# Fitting a helical minibinder to a histidine kinase dimerisation domain

A long, oily stretch of helix poses an awkward problem for a binder: it offers plenty of nonpolar surface to bury, but few polar groups to hold a partner in register. The site here is such a surface, rich in leucine, isoleucine and methionine, on a bacterial signal transduction histidine kinase dimerisation/phosphoacceptor domain-containing protein. The binder has 64 residues and forms two helices joined by a loop.

Target sequence: MMTGISTEDPTDFMTPAEQQLQELQQQLVTLHQNLRTMRHTVNNHLAVIMAMAELSQRNPAQYARFSQMCLEKAPQITSAIAKFSEMMDAAVKLHKESENPPPA

Starting binder: MLSSFIRIFNRLLGIKEKLKLLKSYAEKAAKNPGTKEQREEFKSLMREIMDDFMNAVAEDDEDD

Predicted starting complex, target first:
């Protein structure tokens, strides 16, 4: 153990295994935050679309506006899901590397 | 925990196909006034997507 010189060193002496665990834990926190953001975003888009669907049932003249809203919102829903999928792929890769690290 | 996220991701894949179908319905609706049946099918697909998404991202404690 170093004495007197390592004061104020934050995490410079973490082992490689501890660093990998911290990175995985941070990735899982970020993934959970992105899941919450995706759920909120997609639910808001779907709620707006459903409200317009109800209005278009009462007034068929609004049907073209409802369809245009779907064309605008559907790619935004797809994009939010794709962003979560990319973060999933990154987390899966990091997890596999922590189980089967390449030899030095 | 990661296995829970993988299950959610797999459920979301099915929604991707339904979103493509929704886009097709929306493109048709933008060109022509729909019949009442076509409007009901469109609304039914929307409700199906909403239900599927809610089920895909549900935070149930199934292991408890």

Nothing here is measured in a lab; every structure and every outcome is computed. Each step makes one or more swaps in the binder and compares the result with the parent sequence, the best design up to that point.

## Step 1: Val57Asp

Judged against the parent sequence, the Val57Asp variant's predicted hold on the target is far looser. The binder's Val57, on helix 2, packs against target Arg39. Aspartate might seem a natural partner for arginine, but the variant yields no reliable bound structure, so its contacts cannot be read. Lost nonpolar packing, or extra charge beside the binder's acidic tail, could be responsible. Valine stays.

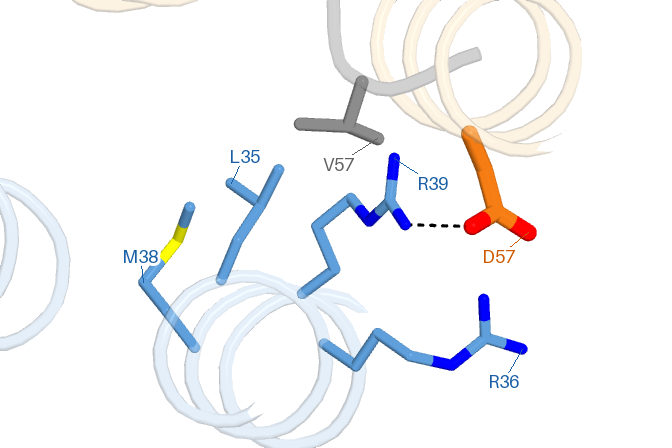
Val57Asp near target Leu35, Arg36, Met38 and Arg39, with the old side chain in gray, the new one in orange and target residues in blue. Dashes in these pictures mark polar contacts in a single prediction; a bond that most other predictions lack is treated as absent in the text.

## Step 2: Gly34Ala

The modelled interaction loses strength with Gly34Ala. In the binder's loop, glycine only grazes target Tyr63, whereas alanine packs against it. The binder's tail also adds contacts, Asp60 with target Leu35 and Asp61 in a salt bridge with target Arg39. These gains do not explain the decline; perhaps the loop needs glycine's backbone freedom. The swap is dropped.

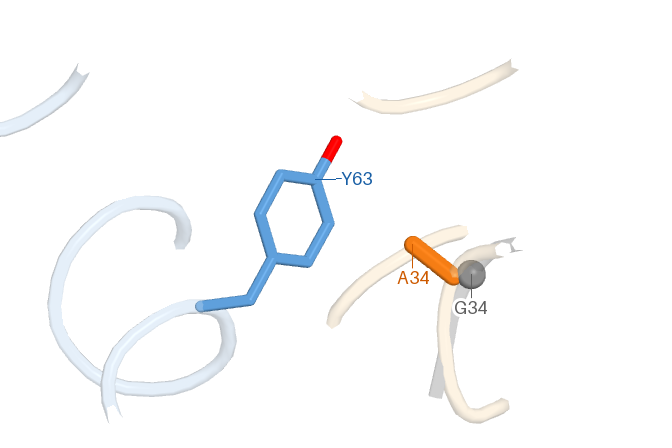
Gly34Ala beside target Tyr63.

## Step 3: Met50His

With Met50His present, the binder's grip is expected to stay about the same. The binder's methionine, on helix 2, lies against target Leu46 and Met50, and histidine keeps only the Leu46 contact. A fully nonpolar side chain seems unnecessary here, but the parent sequence is unchanged.

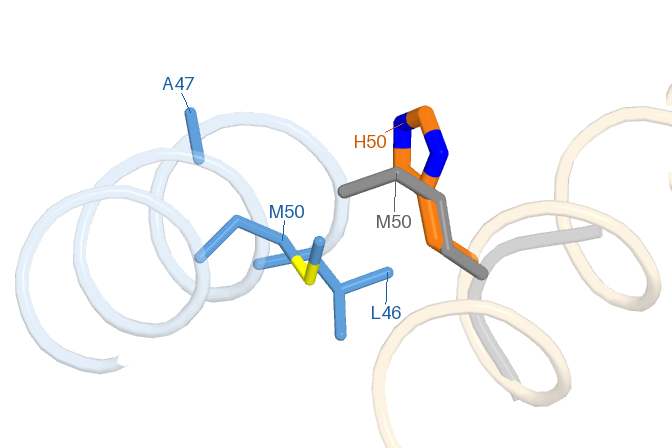
Met50His with target Leu46, Ala47 and Met50.

## Step 4: Phe5Leu

The Phe5Leu variant is predicted to be a stronger binder than the parent sequence. Near the start of helix 1, phenylalanine touches target Leu28, Leu31, His32, Leu35 and Met88. Leucine retains Leu31 and Met88, while the binder's Met1 picks up Leu28 and His32. The smaller side chain may let this end of the helix settle more comfortably. Phe5Leu is carried forward.

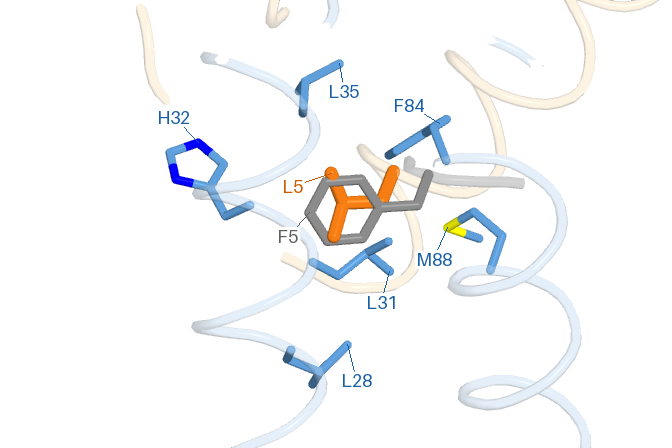
Phe5Leu among target Leu28, Leu31, His32, Leu35, Phe84 and Met88.

## Step 5: Met50Asp

Against the new parent sequence, Met50Asp gives a firmer computed hold. Aspartate gives up target Leu46 but still touches target Met50, which the binder's Met46 now reaches too. In the binder's tail, Asp60 packs against target His32 and takes over a hydrogen bond to it from Glu59, which also loses its salt bridge with target Arg39.

Since histidine here made little difference, removing methionine is not a sufficient explanation. The benefit may come from the wider rearrangement. Met50Asp joins the parent sequence.

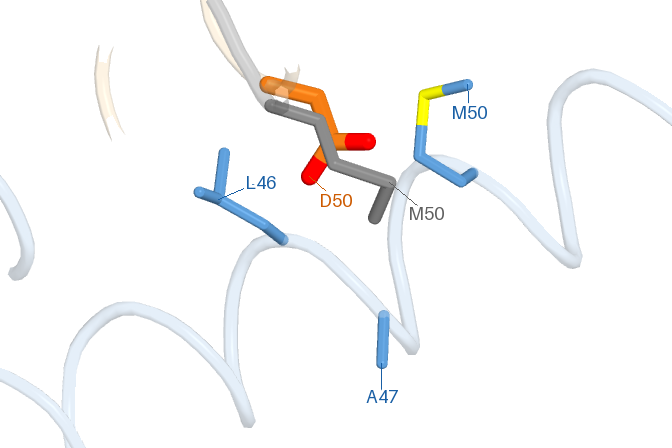
Met50Asp with target Leu46, Ala47 and Met50.

## Step 6: Lys43Val

The predicted interaction gains strength with Lys43Val. In the starting design this helix 2 lysine forms a salt bridge with target Glu54, but in the current parent sequence it merely brushes target Ala53 and Gln57. Valine packs against target Gln57 and Phe66. A compact nonpolar group probably suits the neighboring aromatic ring better than a flexible, charged chain does. The swap is kept.

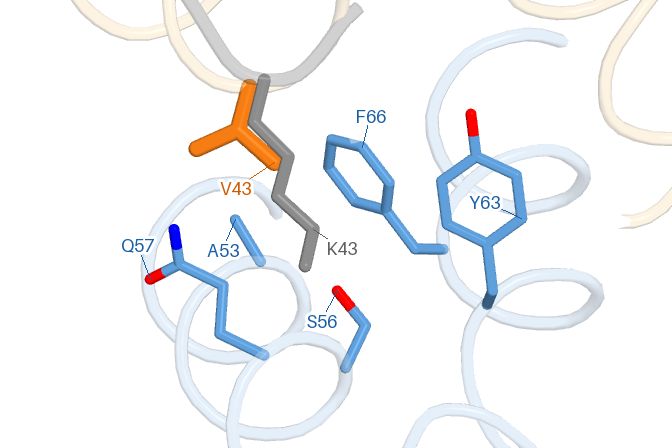
Lys43Val near target Ala53, Ser56, Gln57, Tyr63 and Phe66.

## Step 7: Ala29Leu

Once Ala29Leu is made, the binder's hold is predicted to loosen. Alanine, late in helix 1, rests on target Tyr63. Leucine loses that contact and only skims target Ser67, although the binder's Glu27 now meets target Leu71 and its Val43 meets Tyr63. The larger side chain may fit this corner poorly, and alanine is retained.

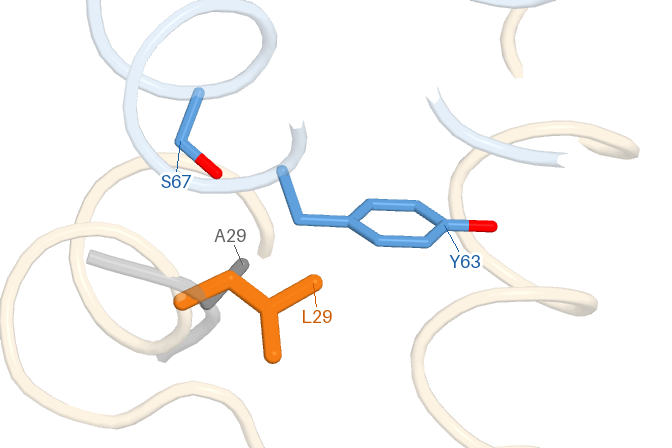
Ala29Leu beside target Tyr63 and Ser67.

## Step 8: Asn32Phe

The Asn32Phe variant is much like the parent sequence in predicted binding. The loop asparagine hardly reaches target Tyr63, and phenylalanine finds no lasting partner. Nearby, the binder's Ala26 trades packing on target Ser67 for a backbone hydrogen bond. An aromatic ring with nothing to cover apparently adds little, and the swap is set aside.

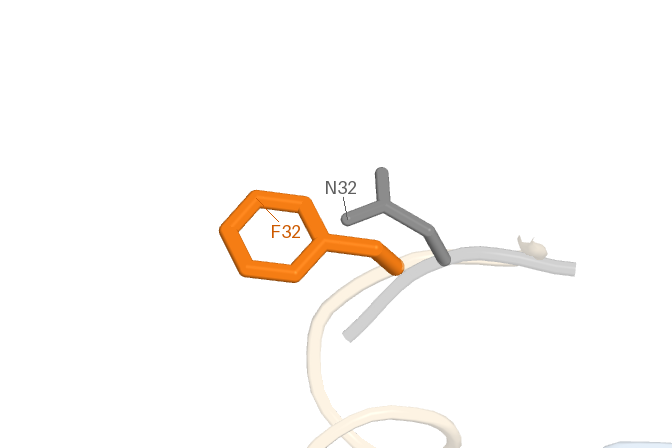
Asn32Phe, with no target residue close enough to be drawn.

## Step 9: Arg39Phe

Compared with the parent sequence, the Arg39Phe variant has a looser modelled hold. The binder's Arg39, early in helix 2, leans on target Tyr63. Phenylalanine touches that residue plus target Ser56, Gln57 and Phe66, but the binder's Ala26 stops packing on target Ser67. The rigid ring may gain its contacts by disturbing the fit of helix 1. Arginine stays.

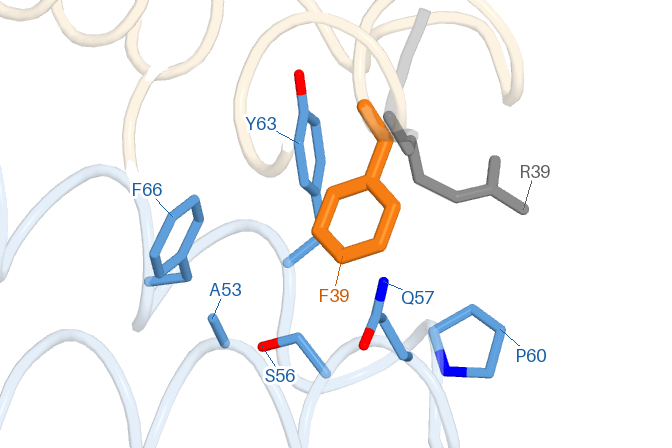
Arg39Phe among target Ala53, Ser56, Gln57, Pro60, Tyr63 and Phe66.

## Step 10: Phe53Gln

The computed interaction loses a great deal of strength with Phe53Gln. This helix 2 phenylalanine spans target Met38, Arg39, Val42, Asn43 and Leu46, while glutamine reaches only Asn43 and Leu46.

Helix 1 is affected too. The binder's Leu12 loses target Ile81 and Phe84, its Leu5 trades target Met88 for His32 and Leu35, and its Phe9 gains target Phe84. The ring at 53 therefore looks like an anchor that helps seat both helices, and it remains.

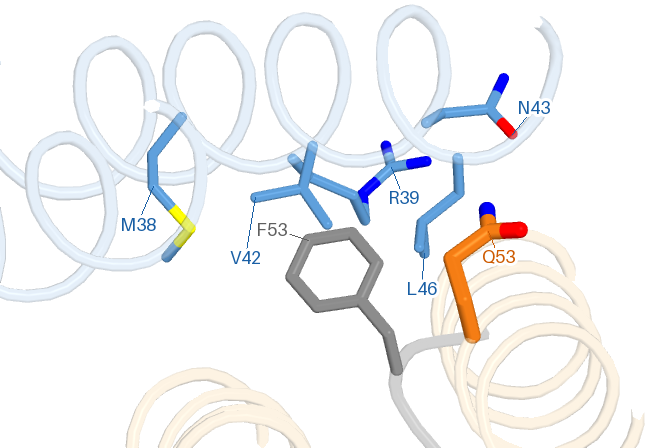
Phe53Gln against target Met38, Arg39, Val42, Asn43 and Leu46.

## Step 11: Lys16Tyr/Ala29Leu/Glu59Lys

With Lys16Tyr/Ala29Leu/Glu59Lys, the binder's hold is expected to loosen sharply. On helix 1, position 16 moves from target Ile81 to Thr78, and position 29 keeps target Tyr63 this time. On helix 2, Glu59 has salt bridges with target Arg36 and Arg39 in the current parent sequence, whereas lysine makes no stable contact. The binder's Leu19 gains target Thr78, and its Met46 loses target Phe66.

Placing a positive charge near two arginines is a plausible cost, but Ala29Leu is already unfavorable alone, and the shares cannot be separated. All three swaps are dropped.

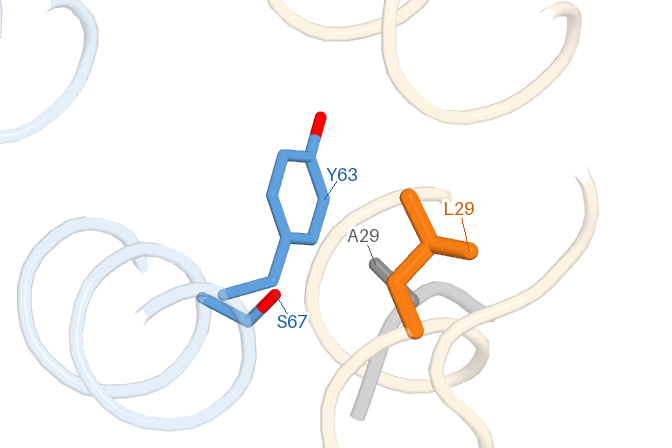
Ala29Leu, one of the three swaps, beside target Tyr63 and Ser67.

## Step 12: Phe9Asn/Lys23Ile/Ser24Ala

The Phe9Asn/Lys23Ile/Ser24Ala variant is predicted to bind more strongly than the parent sequence. All three swaps lie on helix 1. Asparagine preserves phenylalanine's packing on target Ser85 and Met88 and adds a hydrogen bond to Ser85. Where lysine scarcely meets target Leu71, isoleucine packs on target Ala74 and Pro75. Position 24 has no persistent target contact either way, though alanine generally favors helices. The binder's Leu5 also gains target His32, and its Leu19 gains target Ala74.

The hydrogen bond and the new nonpolar packing could both help, but no swap is tested alone. They are carried forward together.

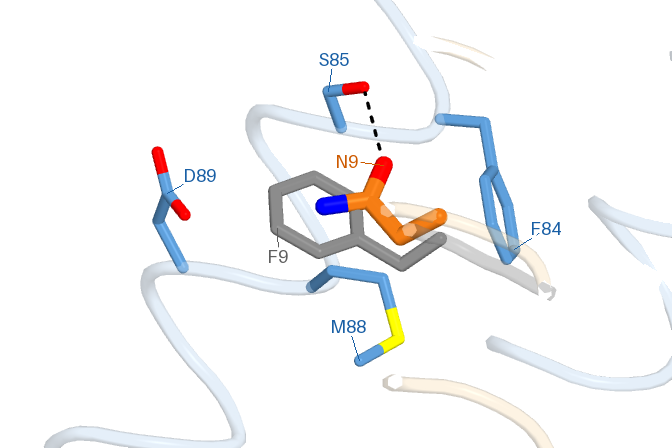
Phe9Asn, one of the three swaps, near target Phe84, Ser85, Met88 and Asp89.

## Step 13: Ala30Lys

Judged against this parent sequence, the Ala30Lys variant's predicted hold is neither firmer nor looser. At the end of helix 1, alanine grazes target Ser67, and lysine does no more than graze Ser67 and Leu71. The position seems too peripheral for the added charge to matter. Alanine stays.

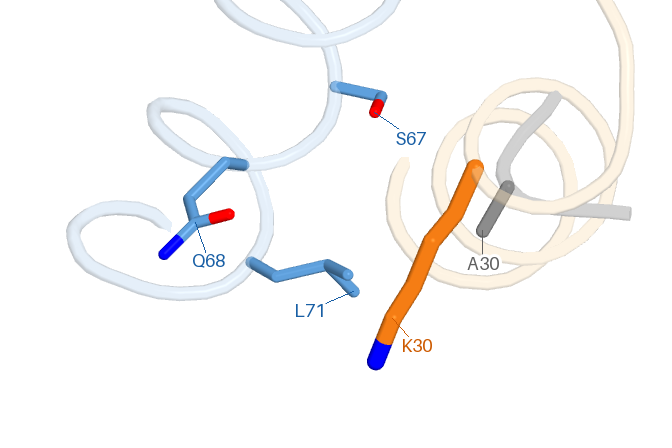
Ala30Lys near target Ser67, Gln68 and Leu71.

## Step 14: Phe42Trp

The modelled interaction weakens with Phe42Trp. From helix 2, both rings contact target Tyr63, Phe66, Ser67 and Cys70. With tryptophan, however, the binder's Leu19 loses target Ala74 and its Ala29 loses Tyr63, though its Ala26 gains a backbone hydrogen bond to Ser67. Phenylalanine probably fills the space already, so extra bulk nudges helix 1 aside. The swap is dropped.

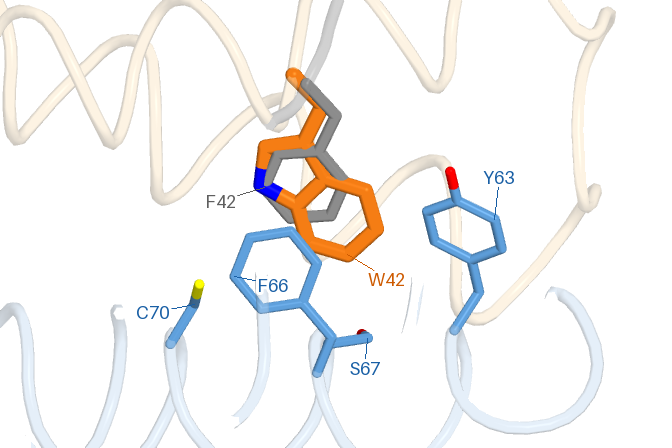
Phe42Trp against target Tyr63, Phe66, Ser67 and Cys70.

## Step 15: Arg39Gln

With Arg39Gln in place, the binder is expected to hold on about as well as before. Glutamine packs on target Tyr63 as arginine does, and the binder's Pro33 joins it there. Taken with the phenylalanine result, this suggests that the position suits a flexible polar chain, charged or not. The parent sequence keeps arginine.

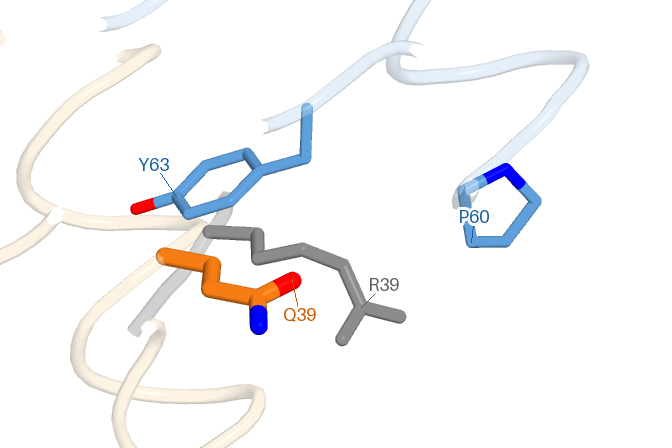
Arg39Gln beside target Pro60 and Tyr63.

## Step 16: Ile8Val

The Ile8Val variant is little different from the parent sequence in predicted binding. Isoleucine on helix 1 packs against target Leu35, which valine, one carbon shorter, only just reaches. That contact appears to contribute little. Isoleucine is retained.

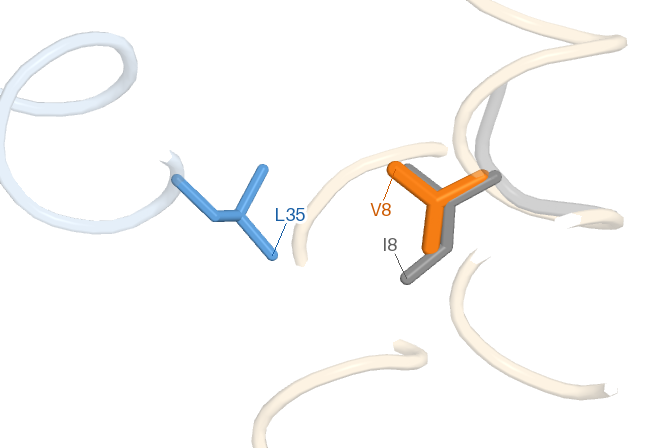
Ile8Val beside target Leu35.

## Step 17: Glu40Asp

Glu40Asp leaves the computed hold about as firm as that of the parent sequence. Either acid on helix 2 makes only glancing contact with target Gln57, so shortening the chain while keeping its charge changes little. The swap is not adopted.

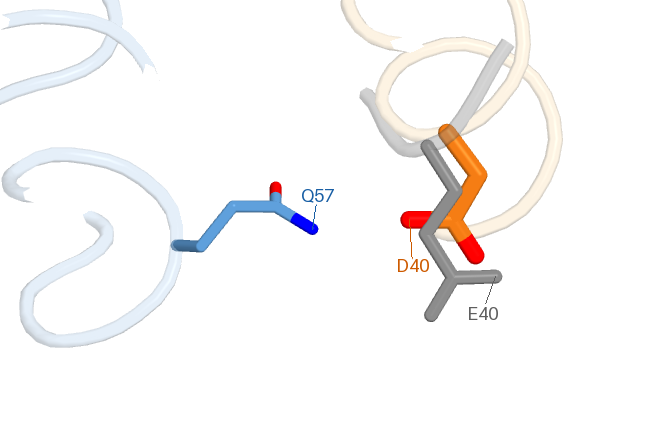
Glu40Asp beside target Gln57.

## The resulting design

The best design is the one from step 12, carrying Phe5Leu/Phe9Asn/Lys23Ile/Ser24Ala/Lys43Val/Met50Asp. It is predicted to bind far better than the starting design, and its interface is modelled with confidence.

Final binder: MLSSLIRINNRLLGIKEKLKLLIAYAEKAAKNPGTKEQREEFVSLMREIDDDFMNAVAEDDEDD

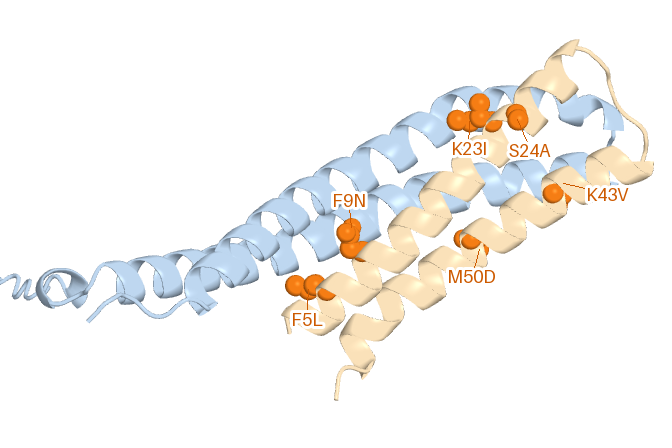
The whole final complex, with the target in pale blue, the binder in pale orange and side chains that differ from the start as orange spheres.

## What this target wants from a binder

On binder helix 2, the predictions favor two phenylalanines: Phe53 over the target patch around Met38, Val42 and Leu46, and Phe42 against target Tyr63, Phe66 and Cys70. They also favor small nonpolar side chains at 43 and 57, aspartate at 50, and a flexible polar residue at 39.

On binder helix 1, they favor leucine over phenylalanine at 5 and a small residue at 29. Asn9, hydrogen bonded to target Ser85, and Ile23, on target Ala74 and Pro75, are favored as a set with Ala24. The binder's Leu2, Ile6, Leu12, Leu19 and Met46 supply further nonpolar packing, though none is varied. Binder positions 8, 30, 32 and 40 tolerate the swaps tried.

The predictions argue against glutamine at binder position 53, aspartate at 57, alanine in place of the loop's Gly34, and bulky nonpolar replacements at 29, 39 and 42, all near target Tyr63. Reversing the charge of the binder's Glu59 is suspect, though never tested alone. Overall, they favor side chains sized to let both helices sit against the target over those that simply touch more of it.